How can a small helical protein grip a surface where greasy and aromatic side chains lie among charged ones? Burying the first kind is generally favorable, while burying a charge without a partner is costly. That is the problem posed by this mostly helical site on the DNA starvation/stationary phase protection protein from Bacteroidia.

Target sequence: MNIKNQKLTEKLNQLLADYQIYYQNLRGLHWNVKGPQFFMLHEKYEELYNEAAEVIDEIAERILMVGGQPLHTFEDYLKTAQLKVVAGVSDGKQGVEVVLDNSRSLLEHFNEILELADGDEGTSALVSDLIGAAEKRIWMLSAYLG

Starting minibinder, 70 residues: RSDEEILEEAAEYFREIRSVYERLRAEGSPDSREVLRARDEAFDILWDQVDLEEALEALKERYAEVERYQ

Here is the predicted structure of the unmutated complex.
Amino acid sequence: MNIKNQKLTEKLNQLLADYQIYYQNLRGLHWNVKGPQFFMLHEKYEELYNEAAEVIDEIAERILMVGGQPLHTFEDYLKTAQLKVVAGVSDGKQGVEVVLDNSRSLLEHFNEILELADGDEGTSALVSDLIGAAEKRIWMLSAYLG
Amino acid sequence: RSDEEILEEAAEYFREIRSVYERLRAEGSPDSREVLRARDEAFDILWDQVDLEEALEALKERYAEVERYQ
């Protein structure tokens, strides 16, 4: 049990760190967006980062519930995250491509945690909801770009 | 009809609306502004998808609004 919880905590902290990078990437996209899609994308990026902030809190609280300690410093997030920092993107198409890429990376992470969390109903419920939302987001963004 | 099929049909209506907008914009047509609104509304419908059948019907309505510009 402690070894399984340590692996789960490690994966949840990796997800937490990635979500922090995703959150800040979205805020950067929101601040920098320019062009004919400005009003639409400006609003949508804000909706996404507000959702991400809520998910960040849920992941951190889940880590506490399984007996772990959530990462809580910028240094630890940058050291732990696999998702890349994105800077200087103002083009609407490129910004949607960033969200699509980040969403695909997060979806892989959710599926890994779902497999690890077999028998942990609380963690499974959390990531199952995130999987559904990410799949719909990926599909919609792909349709938008195509 | 599966959820995937409904979503794919809805996305096709969005892409048709986007195509009309892009053509009118490239031609310099002032009608592109009316189609721009339909495109943005179609995007919002896809983005906010709560009920797939309702989203599909709403996208069909947005497409009907721009069909005369084809």
């Amino acid at each position: 049990m402690n070894i399984k919880n340590q692996k789960l905590t490690e994966k949840l902290n990796q997800l937490l760190a990635d979500y922090q990078i995703y959150y800040q990437n979205l805020r950067g996209l929101h601040w920098n967006v320019k062009g004919p899609q400005f009003f639409m994308l400006h609003e949508k990026y804000e909706e996404l980062y507000n959702e991400a902030a809520e998910v960040i809190d849920e992941i951190a609280e889940r880590i506490l519930m399984v007996g772990g300690q959530p990462l809580h410093t910028f240094e630890d997030y940058l050291k732990t995250a696999q998702l890349k920092v994105v800077a200087g993107v103002s083009d609407g198409k490129q910004g949607v491509e960033v969200v699509l890429d980040n969403s695909r990376s997060l979806l892989e992470h959710f599926n890994e945690i779902l497999e690890l969390a077999d028998g942990d109903e609380g963690t499974s419920a959390l990531v199952s909801d995130l999987i559904g939302a990410a799949e719909k987001r990926i599909w919609m963004l792909s349709a938008y770009l195509g | 009809r599966s959820d995937e099929e409904i979503l794919e049909e809805a996305a096709e209506y969005f892409r048709e609306i986007r195509s009309v907008y892009e053509r009118l914009r490239a031609e310099g047509s002032p009608d592109s502004r009316e189609v721009l609104r339909a495109r943005d509304e179609a995007f919002d419908i896809l983005w906010d998808q709560v009920d797939l059948e309702e989203a599909l019907e709403a996208l069909k309505e947005r497409y009907a609004e721009v069909e005369r510009y084809q």

All structures and effects described here come from computation, not from experiment. Each variant mutates the binder and is compared with the baseline, the best design up to that point.

## Variant 1

What does R39F, in helix 2, do to the starting design?

Result: Predicted affinity rises. The starting design cannot be placed reliably on the target, whereas the new Phe39 rests against target Gln37 and Tyr144. An aromatic ring probably suits this patch better than a flexible, charged arginine. This becomes the baseline.

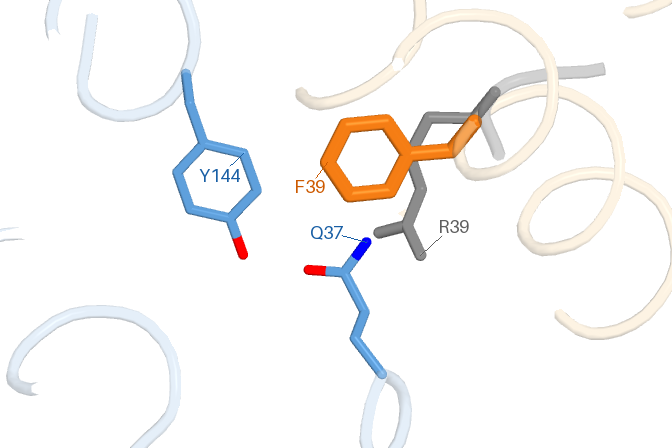
R39F beside target Gln37 and Tyr144, with the old side chain gray, the new one orange and target residues blue. These views use one predicted model apiece and draw its polar contacts as dashes; the discussion ignores those that don't recur across predictions.

## Variant 2

How does the binder fare with R1M at its tip and L7K in helix 1?

Result: It comes out ahead in the prediction, and both mutations stay. Position 1 makes no lasting contact either way, and Lys7 lies against target Trp139 as leucine does. Elsewhere, binder Leu46 gains contact with target Met140, and binder Gln49 a backbone hydrogen bond to target Lys136. Lysine can pair well with an aromatic ring, but neither mutation is tested alone.

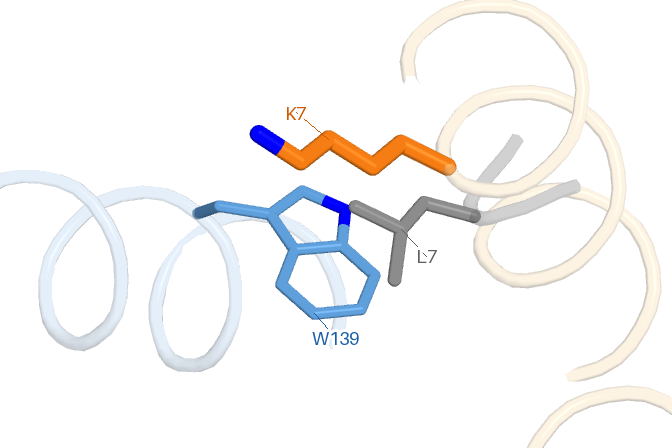
L7K beside target Trp139.

## Variant 3

Do R18H in helix 1 and L46I in helix 2 help or hurt?

Result: They are expected to hurt, and are dropped. Binder Arg18 hydrogen-bonds to the backbone of target Tyr144 and touches Leu145; the shorter histidine does neither. Ile46 keeps leucine's contacts with target Trp139 and Met140 and adds a backbone hydrogen bond to Lys136, while binder Leu36 loses target Pro36. Losing arginine's reach is one plausible cause.

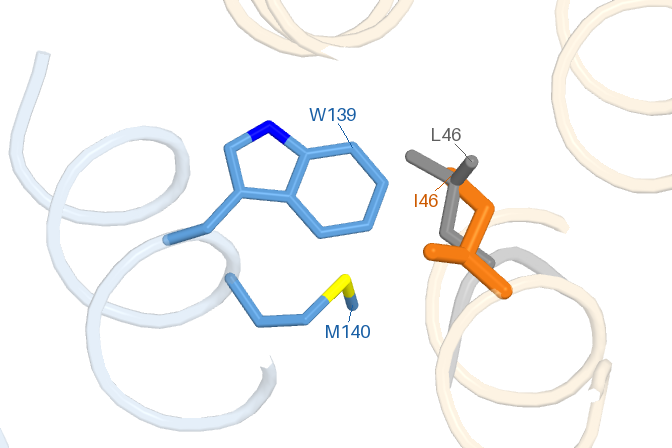
L46I with target Trp139 and Met140.

## Variant 4

What follows from A38L and L46A, both in helix 2?

Result: The calculation favors the pair, which joins the baseline. Position 38 stays off the interface, and Ala46 keeps target Met140 but gives up Trp139. Binder Lys7 gains a backbone hydrogen bond to that tryptophan, and binder Ala11 and Trp47 now meet target Ala143 and Leu141, respectively. A smaller residue at 46 may let the helices settle closer, though its effect is not isolated.

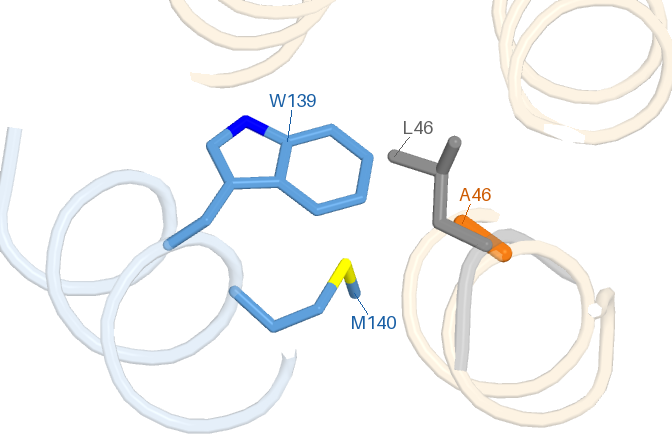
L46A with target Trp139 and Met140.

## Variant 5

How do R18E and, in helix 2, D48S change the prediction?

Result: Predicted affinity falls, so the baseline stands. Glu18 trades arginine's hydrogen bond to the target Tyr144 backbone for a salt bridge with target Lys93, and Ser48 loses a glancing contact with target Lys136. Several other contacts shift, and binder Lys7 loses its hydrogen bond to target Trp139. The new salt bridge apparently does not repay the losses.

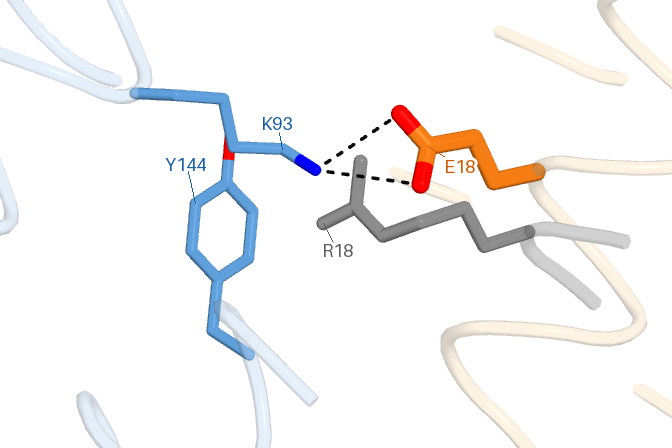
R18E with target Lys93 and Tyr144.

## Variant 6

What happens with F43W, in helix 2?

Result: Predicted affinity is essentially unchanged, and Phe43 stays. Tryptophan keeps phenylalanine's contacts with target Met40, Met140 and Tyr144, adds Leu41 and Lys44, and hydrogen-bonds to the Met140 backbone. However, binder Ala11 and Ala46 lose their packing, and binder Trp47 its hydrogen bond to target Glu47. Gains and losses seem to cancel.

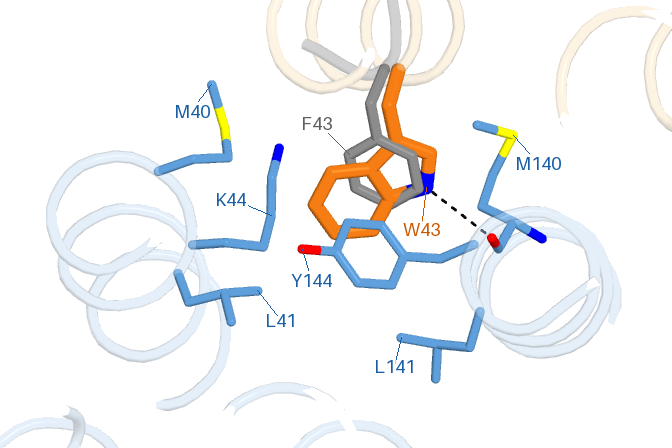
F43W among target Met40, Leu41, Lys44, Met140, Leu141 and Tyr144.

## Variant 7

Where do L36F and F39Y, both in helix 2, leave the design?

Result: It comes out far behind in the prediction and is set aside. Binder Leu36 touches target Pro36 and Gln37, but Phe36 touches only the proline. Tyr39 stays against target Tyr144 and adds a hydrogen bond to its backbone. Binder Asp40 loses its hydrogen bond to target Gln37, and binder Ala11 leaves target Ala143, suggesting that added bulk disturbs the fit.

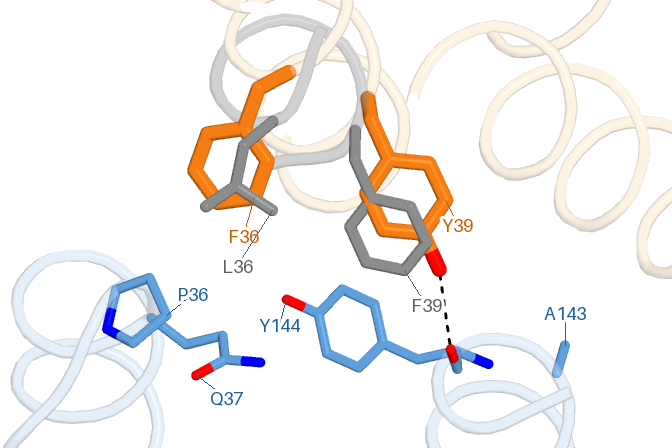
L36F and F39Y with target Pro36, Gln37, Ala143 and Tyr144.

## Variant 8

What is the effect of the neighboring helix 2 mutations A46Y and W47N?

Result: The calculation strongly disfavors them, and no dependable binding mode remains. In the retained baseline, Ala46 touches target Met140, while Trp47 spans target Lys44, Leu48, Met140 and Leu141 and forms hydrogen bonds with Glu47 and Lys136. Asparagine cannot cover so much surface, and tyrosine may crowd position 46; either could be responsible.

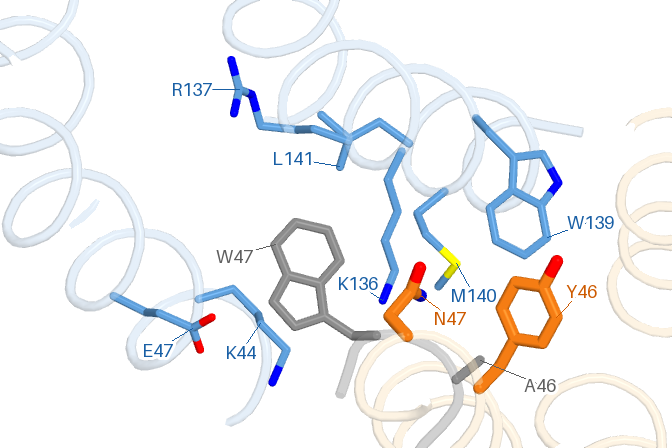
W47N and A46Y laid onto the baseline pose, near target Lys44, Glu47, Lys136, Met140 and Leu141.

## Variant 9

How does F14P in helix 1 fare together with L36M?

Result: Predicted affinity falls steeply, and neither is kept. The binder's placement becomes uncertain. In the baseline, Phe14 lies on target Met140 and Ala143, and Leu36 on target Pro36 and Gln37. Proline removes the aromatic ring and tends to break helices, a likely cause, although methionine may contribute.

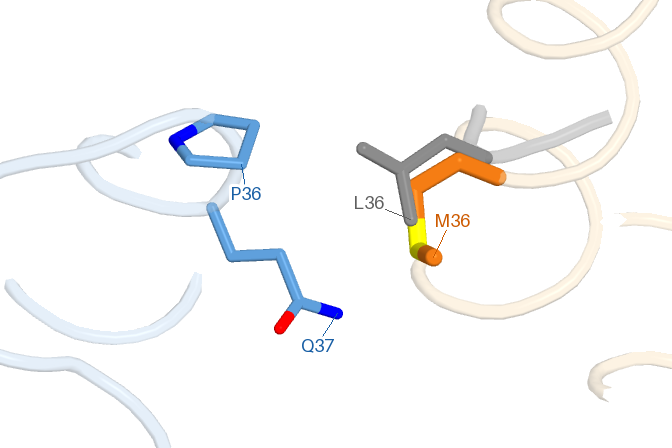
L36M beside target Pro36 and Gln37.

## Variant 10

What if L36M is paired with F43E?

Result: This pair is expected to hurt badly and is discarded. The model finds no convincing arrangement for the complex. Glutamate would put a charge where binder Phe43 meets target Met40, Met140 and Tyr144, probably a costly place to shed water. The share due to L36M is again unknown.

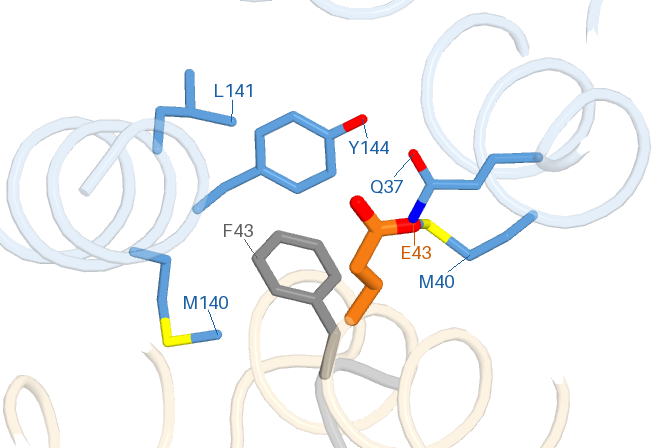
F43E laid onto the baseline pose, near target Gln37, Met40, Met140, Leu141 and Tyr144.

## Variant 11

What does L36N do alone?

Result: It is heavily disfavored by the calculation, so Leu36 stays. Asparagine replaces leucine's packing with hydrogen bonds to target Gln37 and the Pro36 backbone. Binder Tyr21 and Phe39 pick up packing there, but binder Asp40 loses its hydrogen bond to target Gln37. Polar bonds seem a poor substitute for leucine's nonpolar fit.

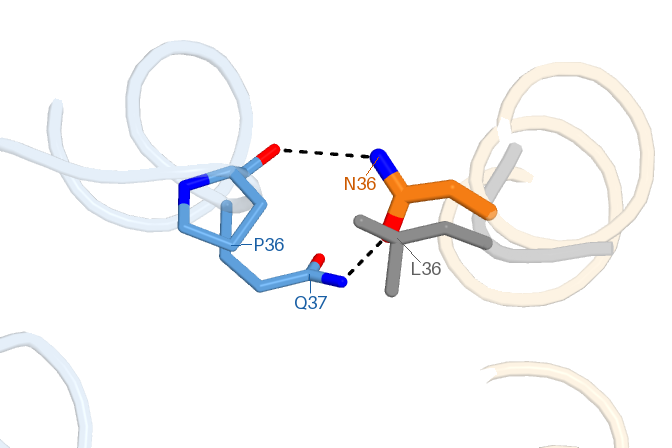
L36N beside target Pro36 and Gln37.

## Variant 12

How does F43I compare with the baseline?

Result: Predicted affinity falls sharply, and the mutation is rejected. Ile43 keeps target Tyr144 but loses Met40 and Met140, and binder Trp47 loses its hydrogen bond to target Glu47. Being hydrophobic appears insufficient: the shorter, branched side chain lacks the span of a ring.

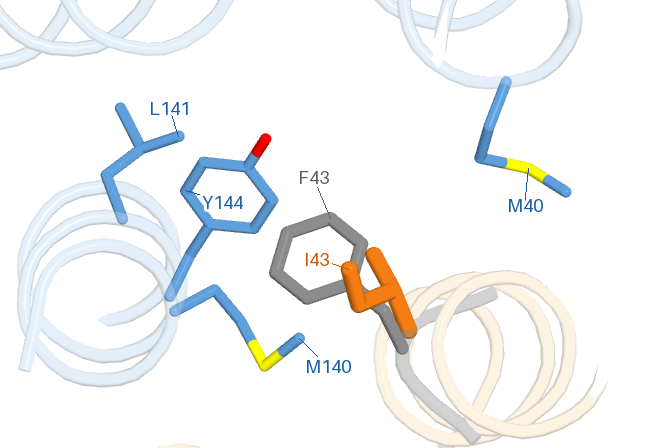
F43I among target Met40, Met140, Leu141 and Tyr144.

## Variant 13

What comes of F14R with D40H, in helices 1 and 2?

Result: The variant lands far behind in the prediction, without a trustworthy docked structure, and is dropped. It puts a charge in place of binder Phe14, beside nonpolar target Met140 and Ala143. It also removes binder Asp40, which hydrogen-bonds to target Gln37 and touches Met40. Either change could explain the outcome.

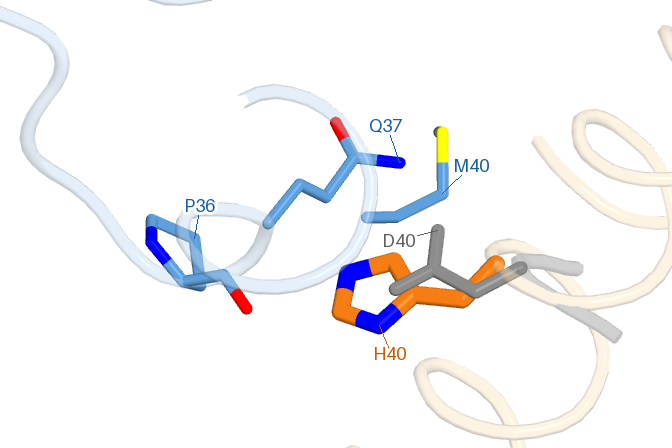
D40H laid onto the baseline pose, near target Pro36, Gln37 and Met40.

## Variant 14

Do A11V in helix 1 and D44M in helix 2 help or hurt?

Result: They are expected to help, and both carry forward. Val11 keeps alanine's contact with target Ala143. Binder Asp44 has a salt bridge with target Lys44 but sits near the like-charged Glu43; methionine instead packs against both and against target Met40. Binder Arg18 gains a hydrogen bond to the target Ala143 backbone, though binder Ala46 loses its packing and Trp47 its bond to target Glu47. Exchanging mixed electrostatics for packing may be the benefit, but valine could share the credit.

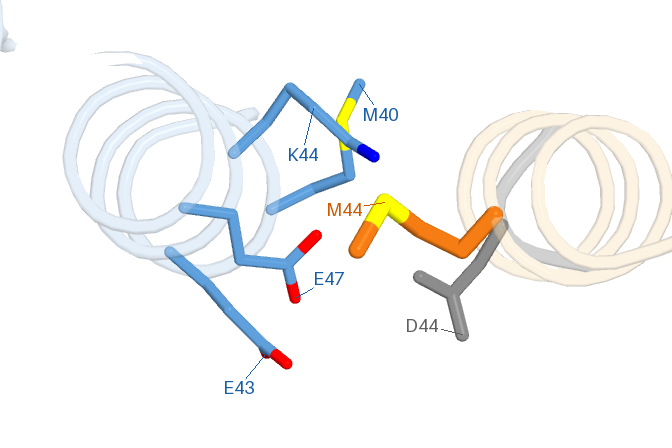
D44M with target Met40, Glu43, Lys44 and Glu47.

## Variant 15

How does F43I fare on this new baseline?

Result: The calculation again strongly disfavors it, and Phe43 remains. Isoleucine touches target Tyr144 but not Met40 or Met140, supporting the inference that this position needs to reach the methionines.

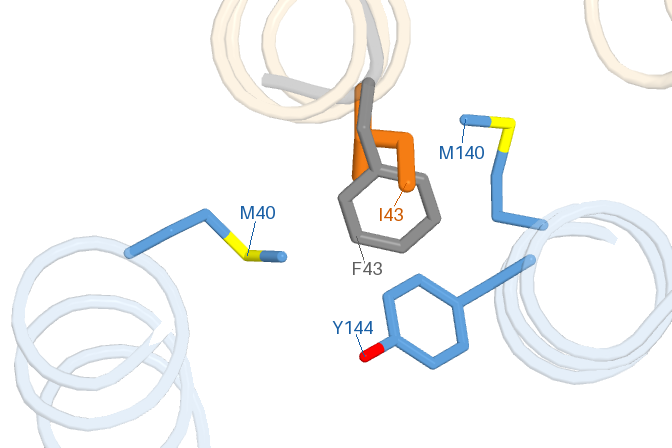
F43I with target Met40, Met140 and Tyr144.

## Variant 16

What does A10V, in helix 1, change?

Result: Predicted affinity rises, and Val10 enters the baseline. Alanine only grazes target Trp139, whereas valine sits against it. The added nonpolar contact presumably outweighs binder Arg15 losing touch with target Gly146.

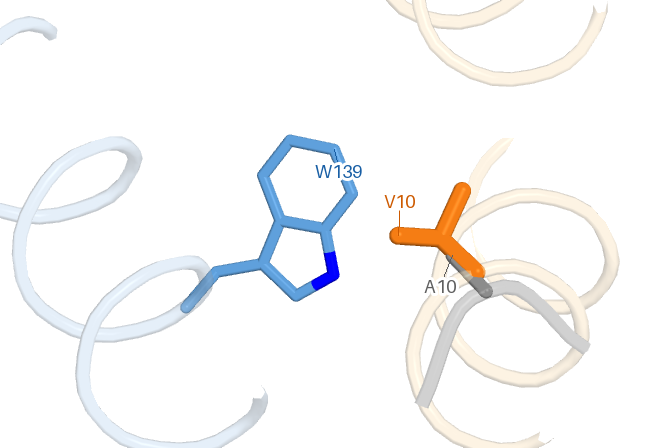
A10V beside target Trp139.

## Variant 17

What happens when F39Y and F43I are combined?

Result: They come out far behind in the prediction and are not adopted. Tyr39 adds a hydrogen bond to the target Tyr144 backbone, but Ile43 again loses target Met40 and Met140. Binder Phe14 picks up target Met140, while binder Lys7 loses its hydrogen bond to target Trp139. Given its showing alone, F43I could account for the drop.

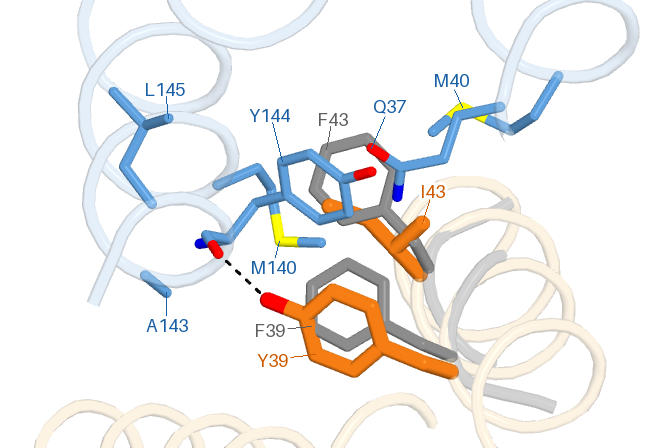
F43I and F39Y with target Gln37, Met40, Met140, Ala143, Tyr144 and Leu145.

## What the target wants

The best design is variant 16, which is far ahead of the start in the prediction and has a confidently modelled interface. It carries R1M, L7K, A10V, A11V, A38L, R39F, D44M and L46A.

Final sequence: MSDEEIKEEVVEYFREIRSVYERLRAEGSPDSREVLRLFDEAFMIAWDQVDLEEALEALKERYAEVERYQ

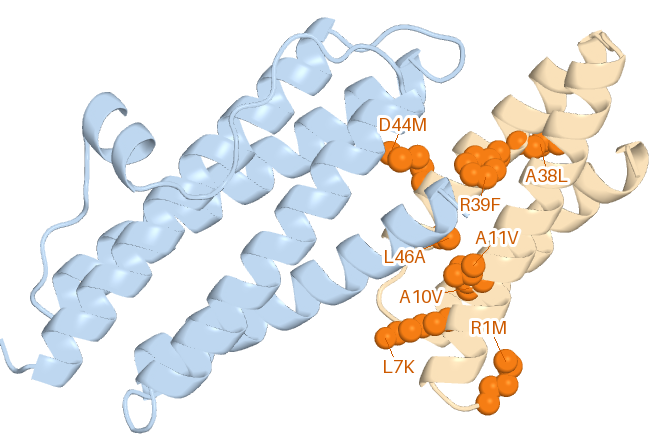
The final complex, with the target pale blue, the binder pale orange and side chains that differ from the start as orange spheres.

The predictions favor a largely nonpolar face on binder helix 2: Leu36 against target Pro36 and Gln37, Phe39 against target Tyr144, and an aromatic ring at 43 bridging target Met40, Met140 and Tyr144. With support only from paired mutations, they also favor Met44 beside target Glu43 and Lys44, a small residue at 46, and the broad Trp47 over target Leu48, Met140 and Leu141.

On helix 1, the favored design sets Lys7 and Val10 against target Trp139, and Val11 and Phe14 against target Ala143. Hydrogen bonds supplement this packing, notably from binder Arg18 to the backbone of target Ala143 and Tyr144, and from binder Asp40 to target Gln37.

The calculation disfavors isoleucine at binder position 43 and asparagine at 36, as well as variants that replace Phe14, Arg18, Asp40 or Trp47, or put a charge at 43. At this site, a new hydrogen bond is not expected to make up for lost nonpolar packing.